# Changing a helical minibinder against a TPR group 5 protein

A tyrosine flanked by small alanines marks one end of a site on the tetratrico peptide repeat group 5 domain-containing protein. From there, the site runs across helices studded with arginines and a few glutamates.

Target sequence: MTRPPDLLARAAHCYEQTGDYAQAARCHDEAGHPLKAAELWEQAGDPVRAADHWLRGGRPRRAAECLLSARRFEAAAECFEQGGDLLGAGWILVTRTRSYATAEHLFALAQSRTAGERLRRRLGRQLAAARAYGESEALLRTLTEVPERIGSLAPARERAEVEQWAVTVADHIRRPDLAALVFAASFRAGVTGCADRWQHWAARTLGDTTGVPAGPDPPSPAPVPGPD

Starting binder, 86 residues: MSKKENIIEQFRFQIGLYLDRFEDLFFQLIEPNADNNGVIDFDSPESQSILRQMMEAIIEFKEVLEPILEELREADDDDDDDDDEE

Predicted starting complex, target first:
Amino acid sequence: MTRPPDLLARAAHCYEQTGDYAQAARCHDEAGHPLKAAELWEQAGDPVRAADHWLRGGRPRRAAECLLSARRFEAAAECFEQGGDLLGAGWILVTRTRSYATAEHLFALAQSRTAGERLRRRLGRQLAAARAYGESEALLRTLTEVPERIGSLAPARERAEVEQWAVTVADHIRRPDLAALVFAASFRAGVTGCADRWQHWAARTLGDTTGVPAGPDPPSPAPVPGPD
Amino acid sequence: MSKKENIIEQFRFQIGLYLDRFEDLFFQLIEPNADNNGVIDFDSPESQSILRQMMEAIIEFKEVLEPILEELREADDDDDDDDDEE
Repeated sequence: MTRPPDLLARAAHCYEQTGDYAQAARCHDEAGHPLKAAELWEQAGDPVRAADHWLRGGRPRRAAECLLSARRFEAAAECFEQGGDLLGAGWILVTRTRSYATAEHLFALAQSRTAGERLRRRLGRQLAAARAYGESEALLRTLTEVPERIGSLAPARERAEVEQWAVTVADHIRRPDLAALVFAASFRAGVTGCADRWQHWAARTLGDTTGVPAGPDPPSPAPVPGPD
Repeated sequence: MSKKENIIEQFRFQIGLYLDRFEDLFFQLIEPNADNNGVIDFDSPESQSILRQMMEAIIEFKEVLEPILEELREADDDDDDDDDEE
């Protein structure tokens, strides 16, 4: 390993060895190493500055995770927004804050190019309305649609996201019966990871699983090959 | 927040719910046919069900809209008394 004769790099190394992570981060930032600075700001216990450097380094998910772990939910939503993920930003606001009008605005601006994104936008927007004004009829309609549609969503990676959002919505309106129907549809569709999510949900929500389906089935048999 | 402003914000939420539902129904109608020449079979049971739901969404939105407009008219006179009223 050869370090350039860079005074900033040498100073940063010294600060790291003494545990002065904030000064080490400042040195790396001045040297043009935003990702290294971000790591050091996390070690210094300053998640807001860490997230700023993660964003400048092109890592908005990493920035949002940093802020979420510090329970800075509005700032995390701003990171998703700056990264272009308006659905994710709105979701944090509607589920982790009381900023329902801001969440609704972000959902309204979000591009929803796939069926899964459109369904998530509906779920998020309807949850915001339910929490802001008590409106639940549209939400119940959408929750009954999810089991019918989840297996046909493309790309397949969106199925797990729709499942997770629908289950969260069902929990917020205290309808574990609707959450169970969503999980049953996910099992029939072979949605990746649904077994683990079911088990965690059932443990958290029900205390045991004796009153609901016996648990995740094995992955479905080979799906219908090339139906028409 | 004034009564009028609260009603307007609730109305904005309702418009969003309607538009999202209608958009989703529209794409459910057209996306299955994109791989089949883009031609929509309006006679299929699936297309007829979607068209029926689109009409129901319009009717339901009209039913939501009318009471909100009435509340807004009433609130406009009651909550917006200002310094210039004698």

All structures and binding outcomes here are computed, and none is measured in the laboratory. Residues numbered 100 or above belong to the target, and the rest to the binder, whose first helix makes most of the contacts. Each mutant is built on and compared with the best design so far, called the template.

## F13Y, G16Q and R21W

The interaction made by this mutant is predicted to lose strength against the template. All three changes lie in helix 1. Phe13 packs against Ala101, Glu104, Ala128, Ala129, Ala132 and Tyr133, whereas tyrosine keeps only Glu104, Ala129 and Tyr133. Its hydroxyl may suit this alanine-lined patch poorly. Gln16 adds a hydrogen bond to Arg125, and Trp21 packs against Arg122 and Arg141, but these do not rescue the combination.

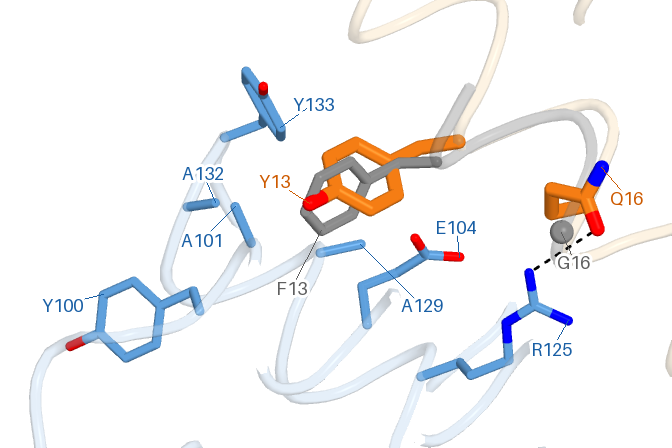
F13Y and G16Q near Glu104, Arg125 and Tyr133, with old side chains gray, new ones orange and target residues blue. These views use one predicted model apiece and draw its polar contacts as dashes; a bond that most other predictions lack is treated as absent in the text.

## R12S, D24E and F27P

This mutant is likely a far poorer binder than the template. The model cannot place it reliably, so explanations rest on the old contacts. Serine cannot replace the salt bridge from Arg12 to Glu104, and glutamate lengthens the side chain that pairs with Arg122 and Arg149. Proline removes the ring lying against Arg118 and may distort helix 1.

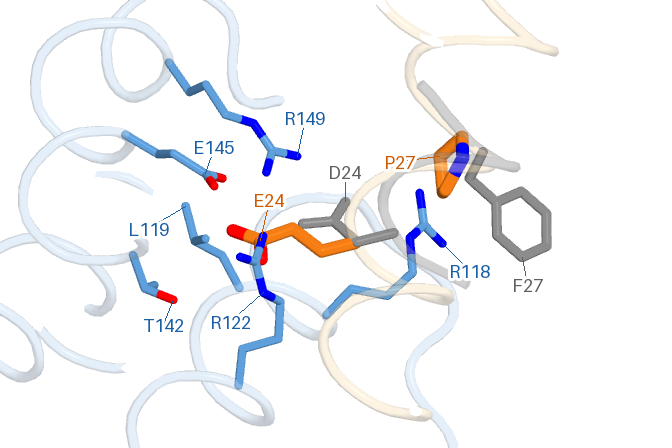
D24E and F27P, overlaid on the template's pose, near Arg118, Arg122 and Arg149.

## G16A, D20T and F27Q

The complex with this mutant is predicted to be far less tight, and no dependable structure emerges. Asp20 forms salt bridges with both Arg121 and Arg125, which neutral threonine cannot do. That loss is a plausible cause, although Phe27 also gives up its ring beside Arg118, and alanine adds a methyl where Gly16 grazes the target.

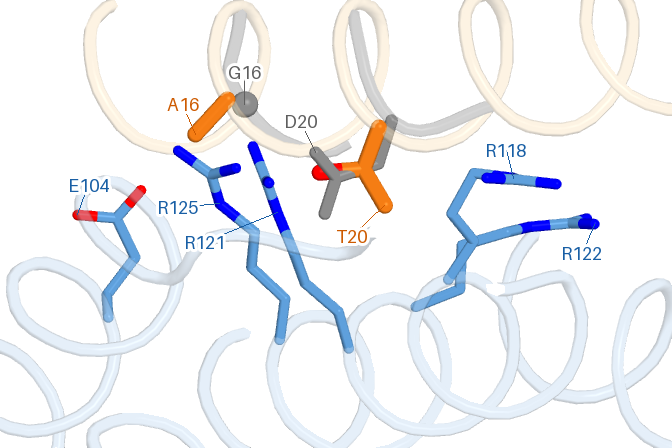
D20T and G16A, superimposed on the template's pose, near Glu104, Arg121 and Arg125.

## F13L, L17I and R21E

The computed effect of these changes on binding is about neutral, and the template stays. Leu13 covers less of the alanine patch than phenylalanine. Ile17 keeps Gln126 but loses Arg125 and Ala129. Meanwhile, Glu21 replaces a positive charge near Arg122 and Arg141 with a salt bridge to Arg141. Better charge pairing may offset poorer packing.

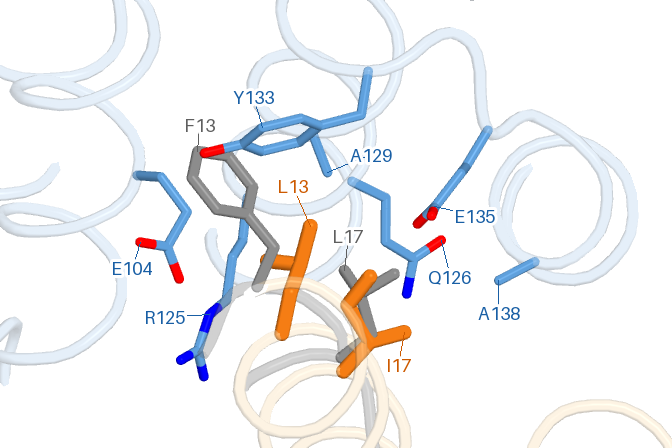
F13L and L17I near Gln126, Ala129 and Tyr133.

## E9L, F13L and R21E

All told, this mutant is expected to bind about as well as the template, which is retained. Leu9, early in helix 1, still packs against Tyr133 but cannot make the hydrogen bond of Glu9. Again Leu13 reaches fewer alanines while Glu21 pairs with Arg141, suggesting a similar balance of losses and gains.

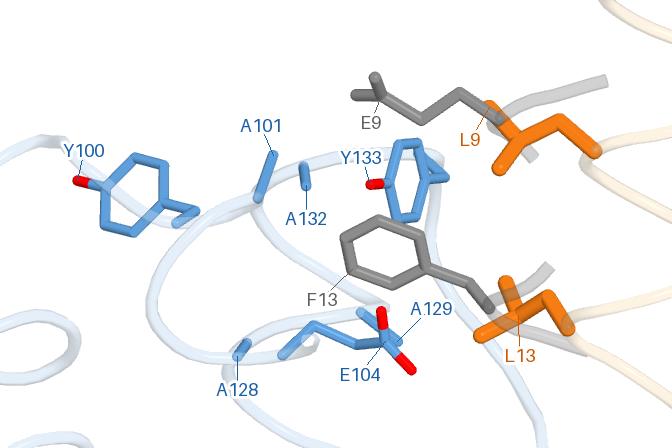
F13L and E9L near Ala101, Ala129 and Tyr133.

## R12Q, D20S and E23W

The prediction for this mutant is strongly unfavorable, with its position on the target left uncertain. Three charges disappear from helix 1: Arg12 opposite Glu104, Asp20 opposite Arg121 and Arg125, and Glu23 beside Arg118. Neutral replacements probably complement this charged surface poorly, though their separate costs are unknown.

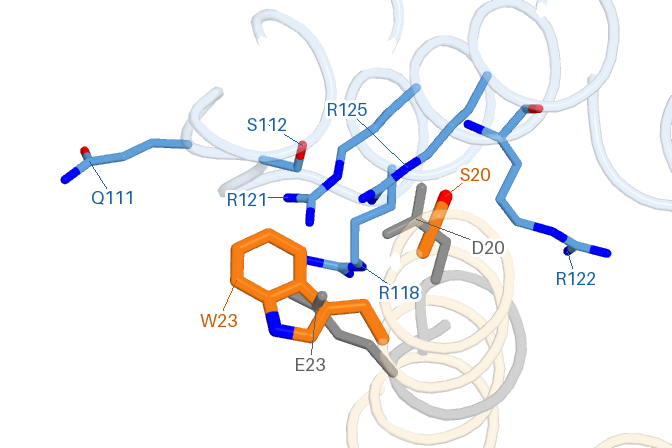
E23W and D20S, laid over the template's pose, near Arg118, Arg121 and Arg125.

## N6I, D20S and Q28D

The modelled interaction loses much of its strength, and no binding arrangement can be trusted. Asn6 only brushes Tyr133, while Gln28 rests against Arg149, where an aspartate would seem reasonable. Suspicion therefore falls on the loss of Asp20 and its salt bridges, a feature shared with two earlier mutants that fare as badly.

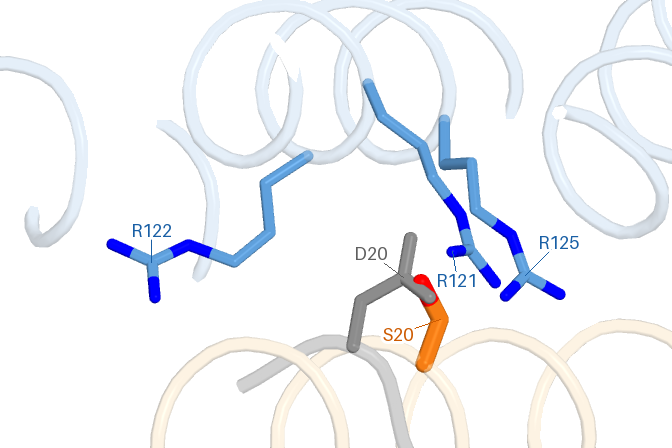
D20S near Arg121, Arg122 and Arg125.

## R12Q, Q14L and L17Y

These changes likely make a much poorer binder, one the model cannot dock with confidence. Glutamine removes the charge that pairs position 12 with Glu104. Tyrosine may be too bulky where Leu17 fits against Arg125, Gln126 and Ala129. Gln14 has little contact to lose, merely skimming Glu135.

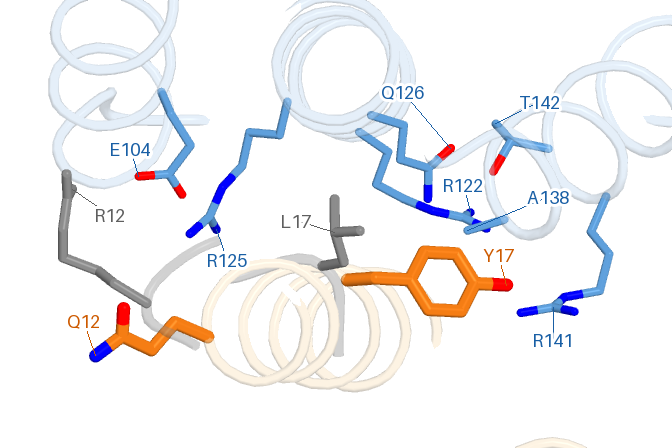
L17Y and R12Q near Glu104, Arg125 and Gln126.

## R12K, L17I and R21E

This mutant is predicted to bind more tightly and becomes the template. Lys12 preserves the salt bridge to Glu104, and Ile17 packs against Gln126. Glu21 turns likely repulsion into salt bridges with Arg122 and Arg141, despite lying near Glu145. Elsewhere, Asp24 gains a salt bridge to Arg118, and the Gly16 backbone hydrogen bonds to Arg125.

L17I and R21E give no net gain in their earlier combination with F13L. Keeping Phe13, introducing Lys12, or both may explain the difference.

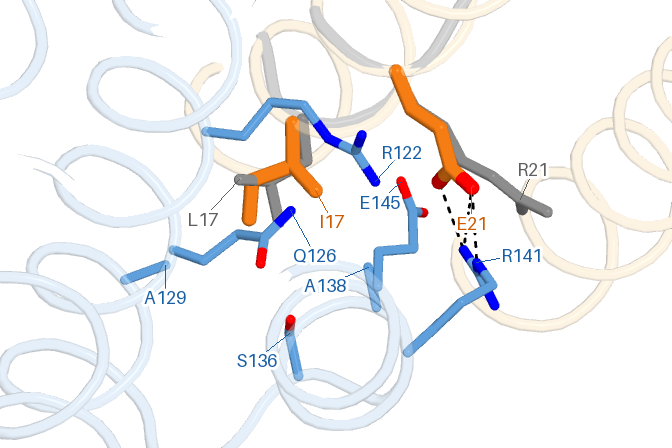
L17I and R21E near Arg122, Gln126 and Arg141.

## Q10K, R52D and E66Q

The predicted effect on binding is roughly neutral, so these changes are not carried forward. Lys10 packs against Tyr133 as glutamine does. Positions 52 and 66, in helix 2, make no lasting target contact before or after, consistent with the unchanged outcome.

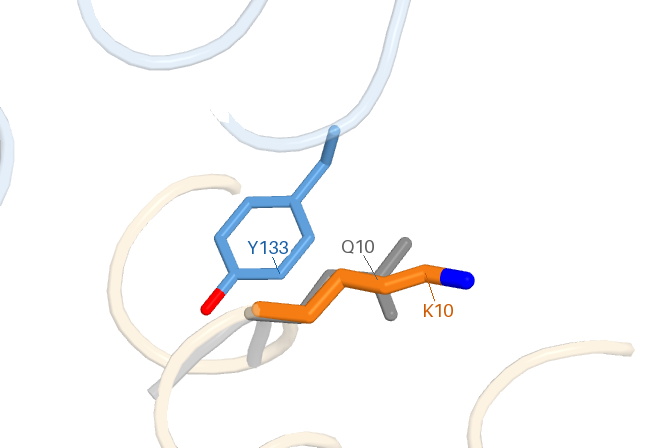
Q10K beside Tyr133.

## E9D, D24F and E31Q

Overall, this mutant is expected to bind far more weakly, and its placement is unresolved. Asp24 pairs with Arg118, Arg122 and Arg149, so phenylalanine puts a bulky, uncharged ring amid positive charges. Gln31 forfeits another salt bridge to Arg118, and the shorter Asp9 may fail to hydrogen bond with Tyr133.

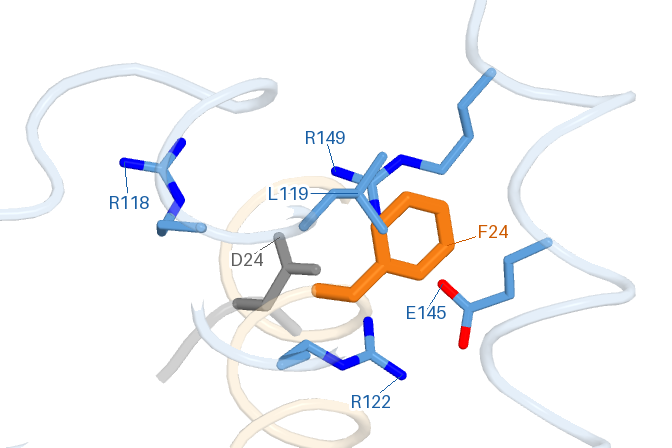
D24F, overlaid on the template's pose, among Arg118, Arg122 and Arg149.

## N6E, E23F and E60K

The computed verdict on these changes is unfavorable. Glu6 loses the hydrogen bond that Asn6 makes to Tyr133, and Phe23 loses the salt bridge to Arg121. In helix 2, Lys60 pairs with Glu137 but surrenders a salt bridge to Arg141 and a hydrogen bond to the Ala138 backbone. Glu21 also lets go of Arg122. The new ion pair apparently cannot repay these losses.

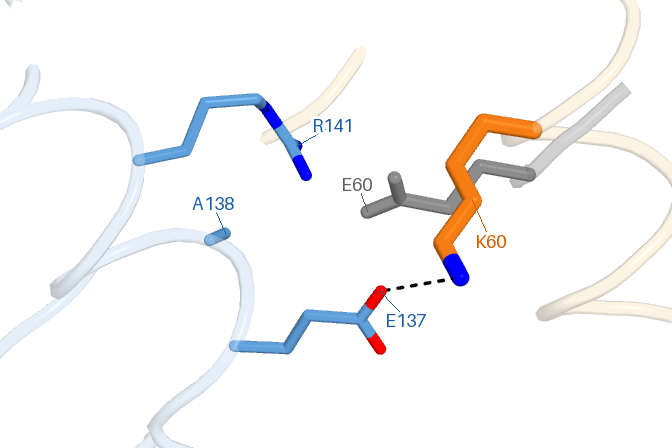
E60K near Glu137, Ala138 and Arg141.

## E9D, Y18F and D24A

This mutant's interaction is predicted to lose considerable strength, and the binder shifts on the target. Ala24 scarcely reaches Arg122 and makes none of the aspartate's salt bridges. Asp9 loses the hydrogen bond to Tyr133, and Phe18 leaves Ala138, where Tyr18 packs. Glu21 also separates from Arg122, suggesting a wider loosening of the charged contacts.

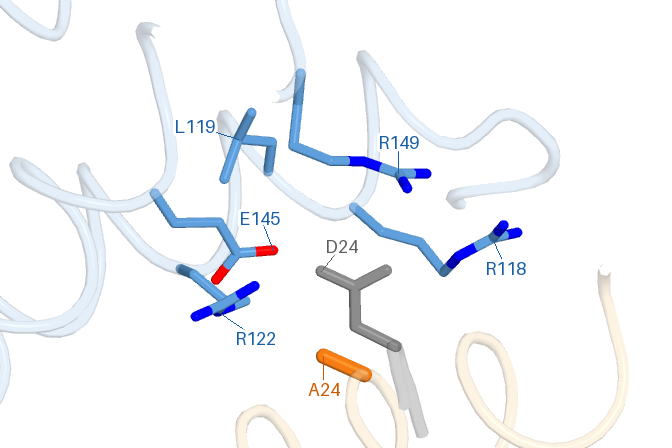
D24A near Arg118, Arg122 and Arg149.

## I17M, E31K and E60Y

This combination is likely a far poorer binder, with no convincing modelled complex. Lys31 puts a positive charge where glutamate pairs with Arg118, and Tyr60 removes an acidic partner of Arg141. Both plausibly hurt, while the effect of flexible methionine beside Gln126 cannot be separated out.

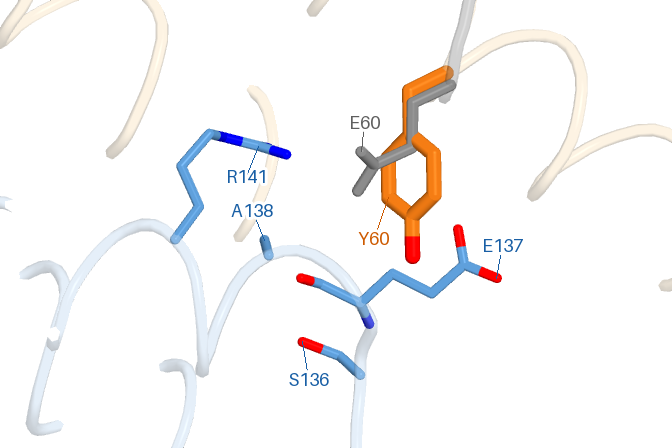
E60Y, superimposed on the template's pose, near Glu137, Ala138 and Arg141.

## Y18K, E23D and D24G

The complex is expected to be much less tight, and the model settles on no reliable orientation. Glycine removes the Asp24 carboxylate and tends to destabilize helices. Asp23 keeps its charge but may fall short of Arg121, while Lys18 replaces the ring against Ala138 with a positive charge facing an arginine-rich target.

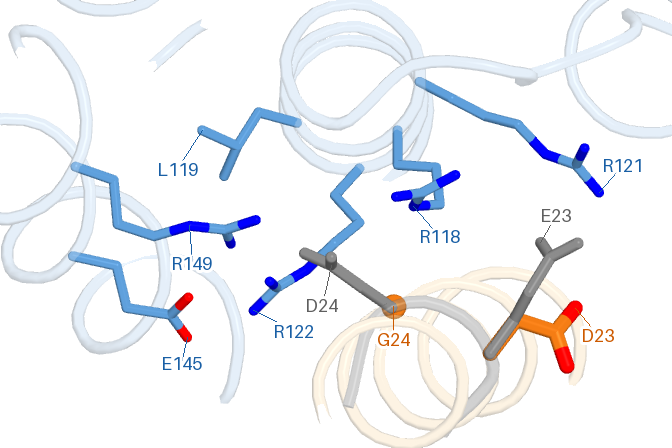
D24G and E23D, laid over the template's pose, near Arg118, Arg121, Arg122 and Arg149.

## E9L, Q10K and F11L

The predicted effect on binding is positive, and this mutant becomes the template. Leu9 trades a hydrogen bond to Tyr133 for packing against both Tyr133 and Ala101, a reasonable fit for this nonpolar patch. Phe13 exchanges contact with Ala101 for Arg125. Lys10 stays against Tyr133, and position 11 remains off the interface. Because E9L and Q10K each appear earlier in neutral combinations, no single change can be credited.

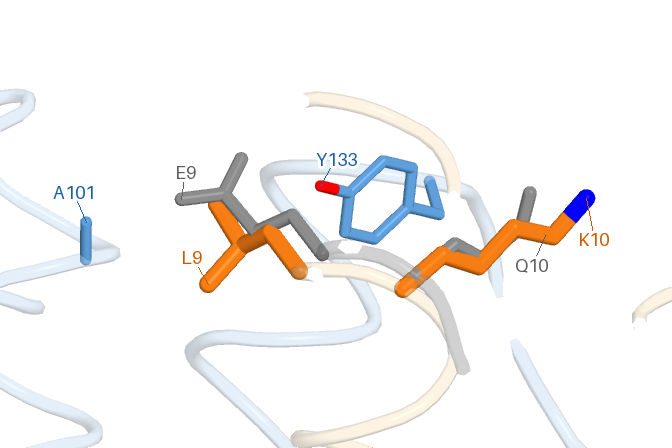
E9L and Q10K near Ala101 and Tyr133.

## G16A, E21D and E31T

All told, this mutant is predicted to bind far more weakly. Ala16 packs against Arg125, and the shorter Asp21 reaches Arg122 and Gln126 instead of Arg141. Thr31 loses the salt bridge to Arg118. Further along the interface, Lys12 loses its pairing with Glu104, and the Asn6 backbone its hydrogen bond to Tyr133. The new central contacts may come at the expense of both ends of the helix.

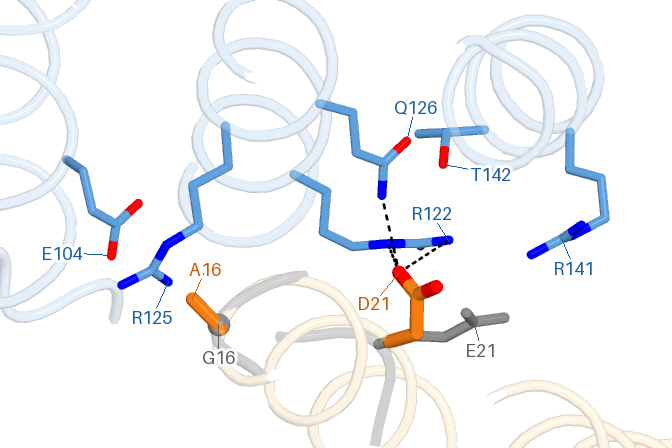
E21D and G16A near Arg122, Arg125, Gln126 and Arg141.

## The resulting design

The best design carries E9L, Q10K, F11L, R12K, L17I and R21E. It is predicted to bind far better than the starting design, with a confidently modelled interface.

Its sequence: MSKKENIILKLKFQIGIYLDEFEDLFFQLIEPNADNNGVIDFDSPESQSILRQMMEAIIEFKEVLEPILEELREADDDDDDDDDEE

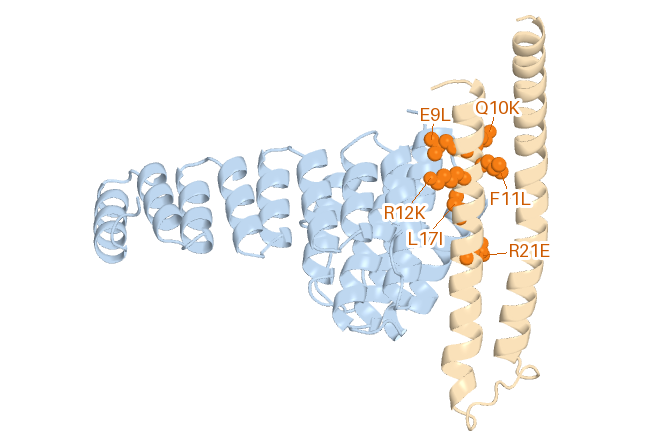
The whole complex, with the target pale blue, the binder pale orange and side chains that differ from the start as orange spheres.

## What this target wants

The predictions favor a helix with a nonpolar patch near one end and an acidic stripe along the rest, although the changes come in groups and individual roles remain inferences. Near Tyr133, they favor phenylalanine at binder position 13, supported by Leu9 and by hydrogen bonds from Asn6. Position 12 is best kept positive, to meet Glu104. Isoleucine suits position 17 against Gln126, and Phe27 provides packing against Arg118.

The arginines call for carboxylates: Asp20 for Arg121 and Arg125, Glu23 for Arg121, Asp24 for Arg118, Arg122 and Arg149, Glu31 for Arg118, and Glu21 and Glu60 for Arg141. Every mutant that replaces Asp20, Asp24 or Glu31 has far weaker predicted binding. Length may matter as well as charge, since mutants containing D24E, E21D or E23D also fare badly. The predictions argue against neutralizing or reversing these acids, removing the charge at position 12, or putting proline into the binding helix.